# Designing a minibinder for a MafI family immunity protein

Our target is a MafI family immunity protein from Kibdelosporangium aridum, or possibly one domain of it. The site is mostly helical, with acidic side chains lying among hydrophobic ones.

Here is the target: MLDRLVIEQLLKDSPIVKESVIKDVRELTLAGEYGLAFDTLCSWIYEDELPIEAAYYDRLRNASIEFGARELVDRLGELVLSDND

And here is our 94-residue starting binder: MSEAERRIRRFRRNAALLLIAGGIPDEKRALLREAFKEALARGFTPEEFLEKALEYAREHKADPIVSLLRRLVAEGFLDPDAFTSEEVKEIARQ

Predicted structure:
Amino acid sequence: MLDRLVIEQLLKDSPIVKESVIKDVRELTLAGEYGLAFDTLCSWIYEDELPIEAAYYDRLRNASIEFGARELVDRLGELVLSDND
Amino acid sequence: MSEAERRIRRFRRNAALLLIAGGIPDEKRALLREAFKEALARGFTPEEFLEKALEYAREHKADPIVSLLRRLVAEGFLDPDAFTSEEVKEIARQ
């Protein structure tokens, strides 16, 4: 599986709607800057406080093993929509 | 996220995008990325890192770092008044 495809799918399924951010993540990915692309994706979810589903969060945690930004991804847990309620 | 963390992440992202737009090959971008990580571990701000990088570039006549510095200042990612060297401030304001 191509690292590019992993990031592209995470971006496609993300709550990000700001076109400038989407463009930046795509440009970083196409240039092979996968760690920065992932960091950028996660950073915007966090800064804009975009709610995410638990399954999407699990995908982010798994991706952080390869792409980094583990501490930021841990903090994204604050934005996970609760299934217990 | 603290303002310092936000500023550092913005700097990393935008520096990389500017280098990509300038056609800088991946191996050279990787060197800058690793040097920046080392600078942060030693407590340097992005401005302090670029001052050191500019000194190095002048000694080795490596114009891409000068261009990066000017572009980051021009686009508002770095504050030229935060640099400590007057020579660097002058270059950054061009």

Every structure and outcome we will see is computed from a model of the interface, and none is measured. Each trial makes substitutions in the best design so far and is compared with it.

## Helix 1 and the middle of the site

Trial 1 makes R12K and L17R. The binder's Arg12 rests on target Leu36, and its Leu17 on target Asp24 and Leu28. After these substitutions, predicted affinity is far lower. No reliable complex emerges, so we cannot inspect new contacts. A charge against Leu28 may be costly, but the two changes are untested separately.

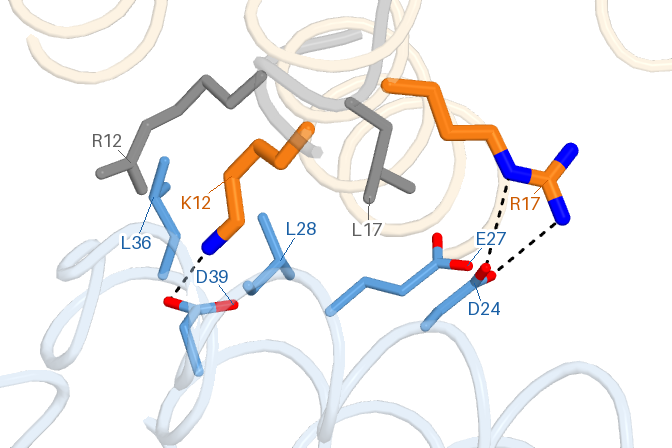
L17R and R12K near target Asp24, Leu28 and Leu36, with old side chains gray, new ones orange and target residues blue. Dashes in these pictures mark polar contacts in a single prediction; the text counts only contacts that most of the models share.

Trial 2 combines R12E, A16N and I20L. Arg12 lies on target Leu36, Ala16 grazes target Leu28 and Leu36, and Ile20 sits on target Ala31. So here's the deal with this variant: it is predicted to bind much worse. Again the binder cannot be placed with confidence. Perhaps an acid and an amide are poor neighbors for those leucines.

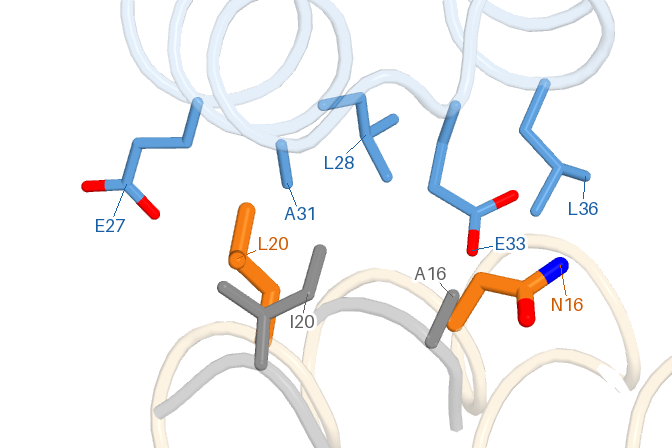
I20L and A16N, laid onto the earlier pose, near target Leu28, Ala31 and Leu36.

## The flanking helices and the N-terminus

Trial 3 makes K37E in helix 2 and L78S in a loop, where neither old residue keeps in touch with the target. The binder bearing them outperforms the starting design in the prediction, so we carry both forward. The new side chains also stay clear. Elsewhere, binder Lys89 gains a salt bridge to target Asp24, while binder Glu86 nears the like charges of target Asp24 and Glu27. Any benefit is presumably indirect.

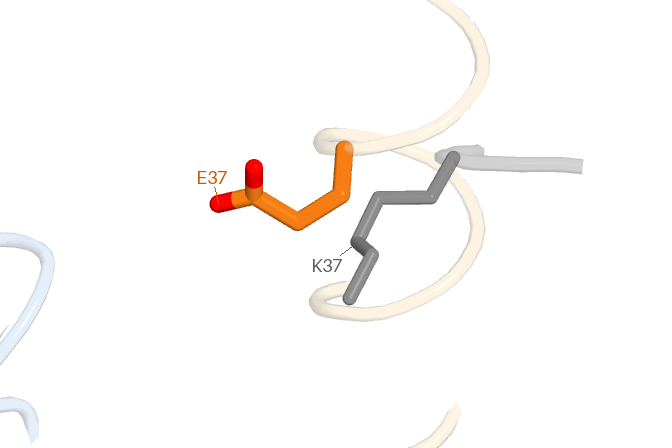
K37E, with no target residue close enough to draw.

Trial 4 pairs D26S with S85E. Binder Asp26 sits near target Glu33, acid beside acid, and binder Ser85 hydrogen-bonds to target Asp24. For this binder, the pair hinders predicted binding. Ser26 only brushes target Ala31. Glu85 trades the hydrogen bond for a salt bridge to target Lys23, but also approaches target Glu27, and binder Arg33 loses its bridge to Glu33. The losses apparently outweigh the new ion pair.

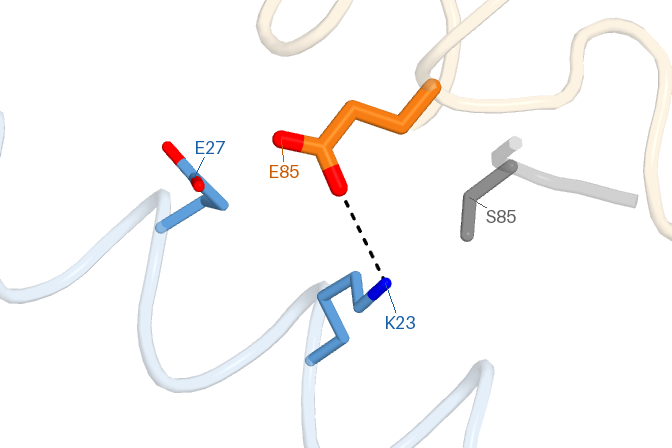
S85E near target Lys23 and Glu27, with the old binder laid onto the new pose.

Trial 5 makes M1I and R33H. Binder Met1 lies against target Tyr46 and forms a backbone hydrogen bond with it, while binder Arg33 pairs with target Glu33. These substitutions leave the modelled hold on the target looser. Ile1 reaches target Tyr46, Leu72 and Arg75, but the hydrogen bond goes, as does the bridge from binder Glu5 to Arg75. His33, shorter and mostly neutral, makes no lasting contact. The lost polar links are a likely cause.

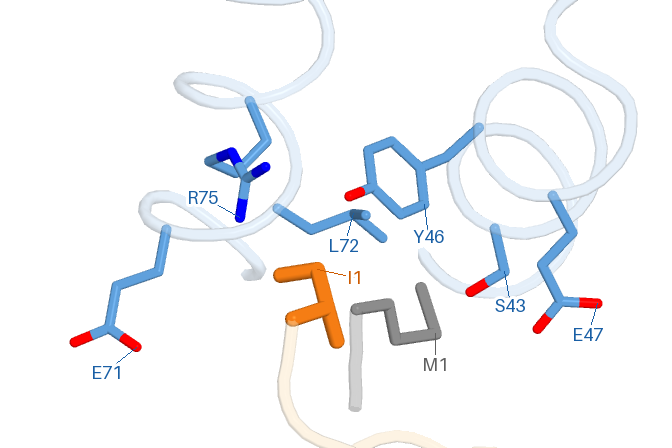
M1I near target Tyr46, Leu72 and Arg75.

## Along the face of helix 1

Trial 6 brings R13V, A16M and E90A. Binder Arg13 rests on target Thr40, Ala16 just reaches target Leu28 and Leu36, and Glu90 is out of contact. With these changes, affinity will probably increase, and we keep all three. Val13 touches both Leu36 and Thr40, Met16 spreads across target Leu28, Glu33 and Leu36, and Ala90 stays clear. Binder Arg10 also settles against target Trp44, though Lys89 lets go of target Asp24. Better hydrophobic cover for the leucines is a plausible explanation, but no single substitution can take the credit.

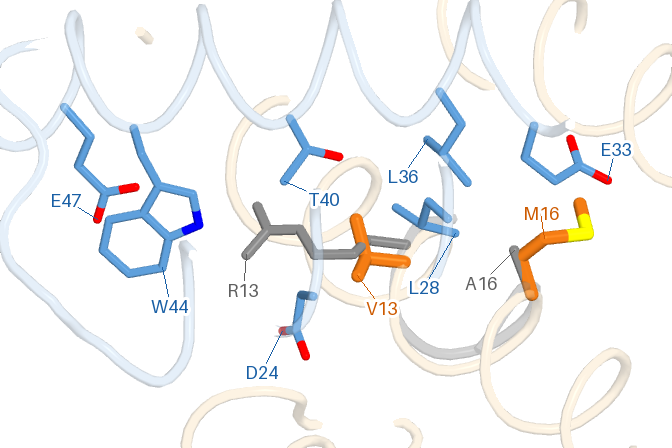
R13V and A16M near target Leu28, Glu33, Leu36 and Thr40.

Trial 7 makes M1Y, R12V and S85M. Binder Met1 touches target Tyr46, Arg12 now bridges to target Asp39 while lying on Leu36, and Ser85 hydrogen-bonds to target Asp24. After these substitutions, computed affinity is much lower. Tyr1 meets target Tyr46 and Leu72, and Val12 keeps Leu36 without the bridge. Met85 disengages, and the binder's Val13 and Glu86 lose target Thr40 and Lys23, respectively. Both variants that replace Ser85 fare worse, which hints that its hydrogen bond matters.

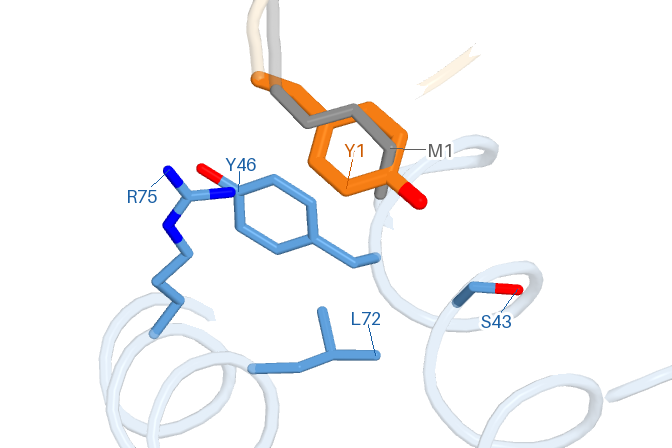
M1Y near target Tyr46 and Leu72.

Trial 8 is a single substitution, I20Q, at the binder residue covering target Ala31. This variant is predicted to bind worse. Gln20 still touches Ala31, but an amide is probably a poorer match for a methyl group. Farther along the helix, binder Arg10 leaves target Trp44 and Glu47 for a salt bridge with Asp24.

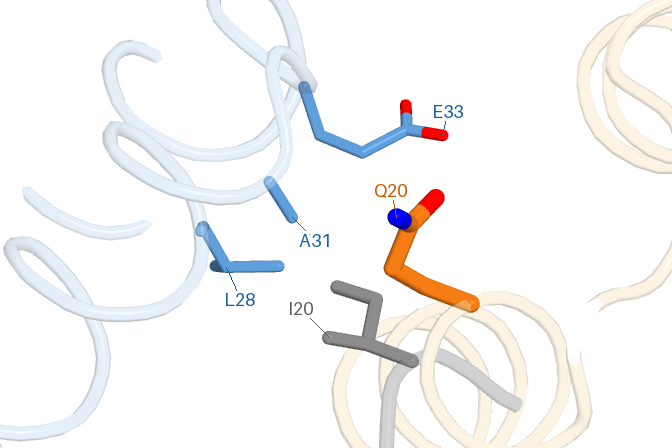
I20Q near target Leu28, Ala31 and Glu33.

Trial 9 combines M1F, L17Y and I20R. The old residues lie on target Tyr46, on Asp24 and Leu28, and on Ala31, respectively. The binder bearing these falls far short of the best design so far in the prediction. There is no trustworthy pose to examine, though larger, more polar side chains at 17 and 20 may fit this flat patch badly.

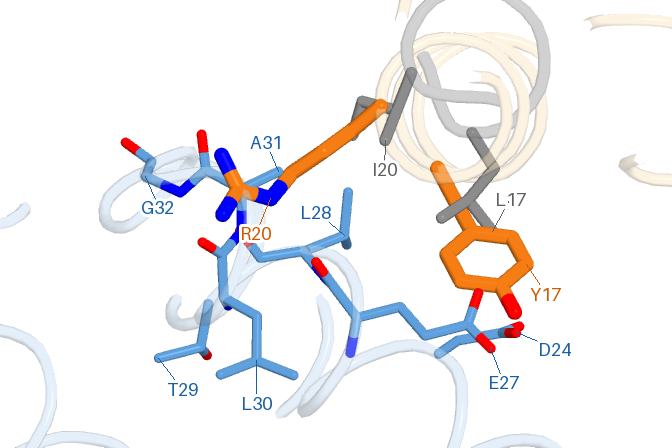
L17Y and I20R, laid onto the earlier pose, near target Asp24, Leu28 and Ala31.

## Around the target's Glu33 and Leu36

Trial 10 makes R29H. Binder Arg29 hydrogen-bonds to the backbone of target Ala31 and lies along target Glu33, forming a salt bridge. Here the substitution hinders predicted binding. His29 still touches Glu33 and hydrogen-bonds to it, but the bridge and the backbone link are gone. Arginine's reach and charge seem to be what serve both partners.

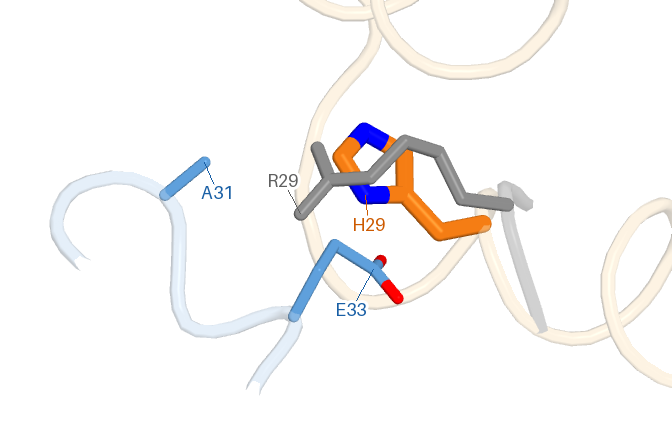
R29H near target Ala31 and Glu33.

Trial 11 makes R12A, replacing the binder arginine that rests on target Leu36 and bridges to Asp39. This leaves the modelled hold tighter, and we keep it. Ala12 hardly reaches Leu36, but binder Phe36 now lies against target Leu36 and Asp39, and Val13 gains target Leu28. A small side chain may let these neighbors close in. Notice that the salt bridge is dispensable, so its loss alone is unlikely to explain trial 7.

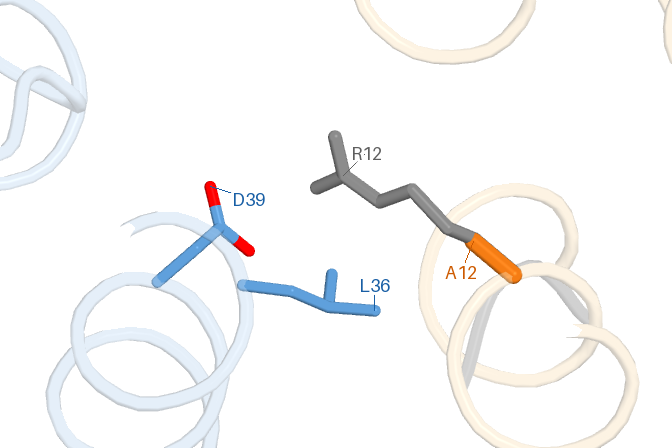
R12A near target Leu36 and Asp39.

## The body of the binder

Trial 12 pairs I8V in helix 1 with Q94E at the C-terminus, both positions without lasting target contact. With these changes, affinity will probably stay about where it is. Neither new residue engages the target, which fits such modest changes, and we carry neither forward.

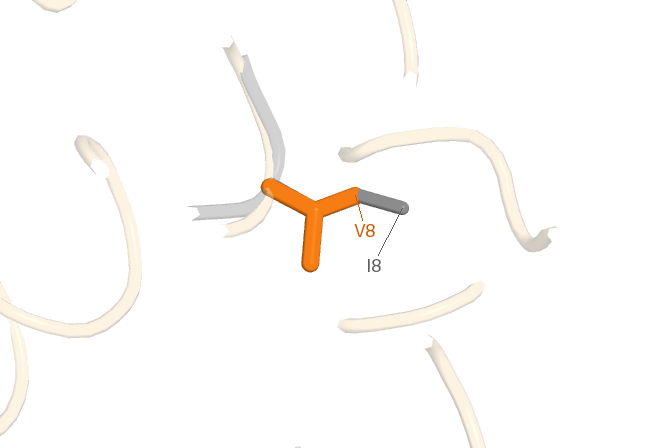
I8V, with no target residue close enough to draw.

Trial 13 takes Q94E again, now with P46D in helix 3, where binder Pro46 is also out of contact. After these substitutions, predicted affinity is lower. Neither acid touches the target, so contacts offer no explanation. Trial 12 makes P46D the likelier cause, perhaps because the proline helps shape its helix.

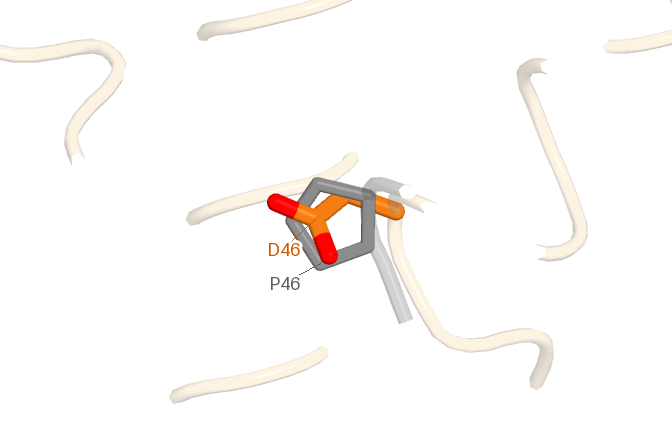
P46D, with no target residue close enough to draw.

Trial 14 makes F11L in helix 1 and E75K in helix 4, where neither old residue engages the target. This variant is predicted to bind better, and we keep both substitutions. Leu11 and Lys75 make no stable contact either. Internal packing or a more positive charge facing an acidic target could contribute, but that is conjecture.

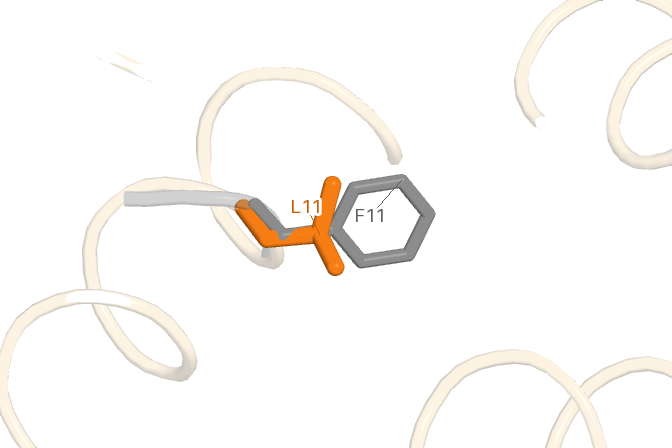
F11L, with no target residue close enough to draw.

## Around the target's Asp39 and Trp44

Trial 15 is R9E alone. Binder Arg9 lies against target Asp39 and forms a salt bridge with it. The binder bearing R9E performs far below the best design so far in the prediction. Glu9 finds no partner and the binder shifts, pulling Val13 off target Asp24 and Thr40, and Phe36 off Asp39. Turning attraction into repulsion probably unseats the helix.

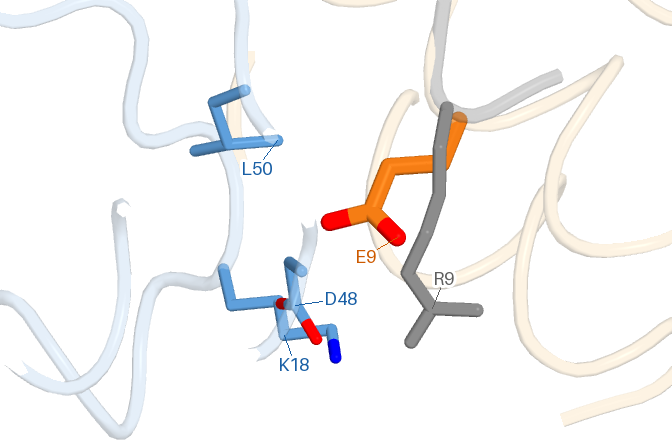
R9E near target Lys18, Asp48 and Leu50, with the old binder laid onto the new pose.

Trial 16 makes R10W and V13E. Binder Arg10 hydrogen-bonds to target Ser43, rests on Trp44 and bridges to Glu47. Binder Val13 nestles among target Asp24, Leu28, Leu36 and Thr40. For this binder, the pair severely hinders predicted binding, and no dependable pose results. Tryptophan cannot keep the salt bridge, and glutamate would put a charge among leucines and beside an aspartate, so either could be responsible.

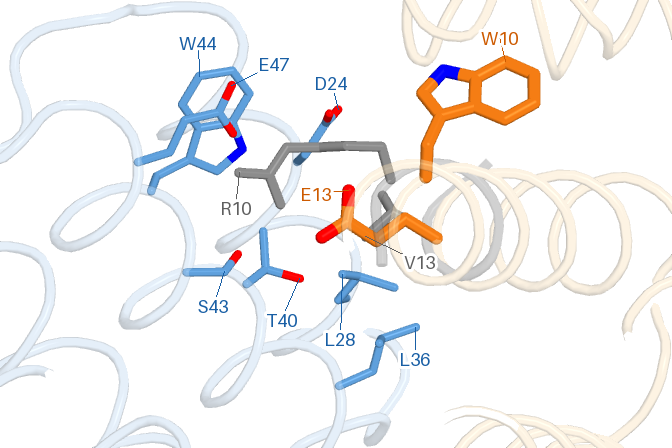
V13E and R10W, laid onto the earlier pose, near target Leu28, Leu36, Trp44 and Glu47.

## The whole interface

The best design overall comes from trial 14 and carries F11L, R12A, R13V, A16M, K37E, E75K, L78S and E90A. Its modelled interface is confident, and it is predicted to bind far better than the starting design.

Here is its sequence: MSEAERRIRRLAVNAMLLLIAGGIPDEKRALLREAFEEALARGFTPEEFLEKALEYAREHKADPIVSLLRRLVAKGFSDPDAFTSEEVKAIARQ

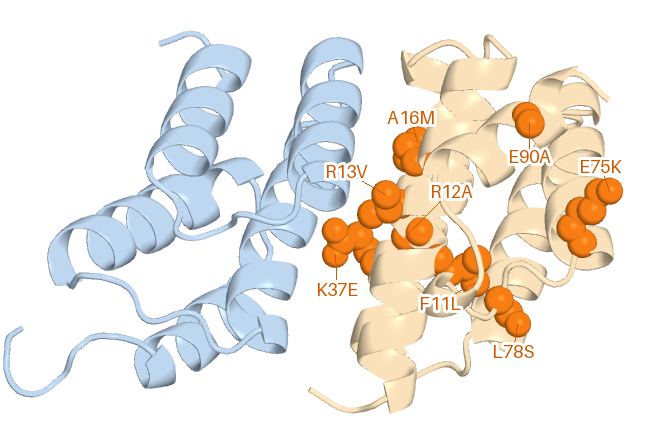
The final complex, with the target pale blue, the binder pale orange and side chains that differ from the start as orange spheres.

So what does this target want? The predictions favor a nonpolar stripe on helix 1, with binder Val13, Met16, Leu17 and Ile20 covering target Leu28, Ala31, Leu36 and Thr40. Beside it, they favor alanine over arginine at 12, apparently making room for binder Phe36.

Around that stripe, they favor arginines facing the target's acids: Arg9 to Asp39, Arg6 and Arg10 to Glu47, and Arg29 and Arg33 to Glu33. At the edges, the favored design keeps binder Met1 on target Tyr46, Glu5 paired with target Arg75, and Ser85 hydrogen-bonded to target Asp24.

They disfavor an acid at 9, histidine at 29 and glutamine at 20. Less certainly, because those substitutions come in groups, they argue against polar or charged residues anywhere else in the stripe, and against replacing the binder's Ser85 or Pro46.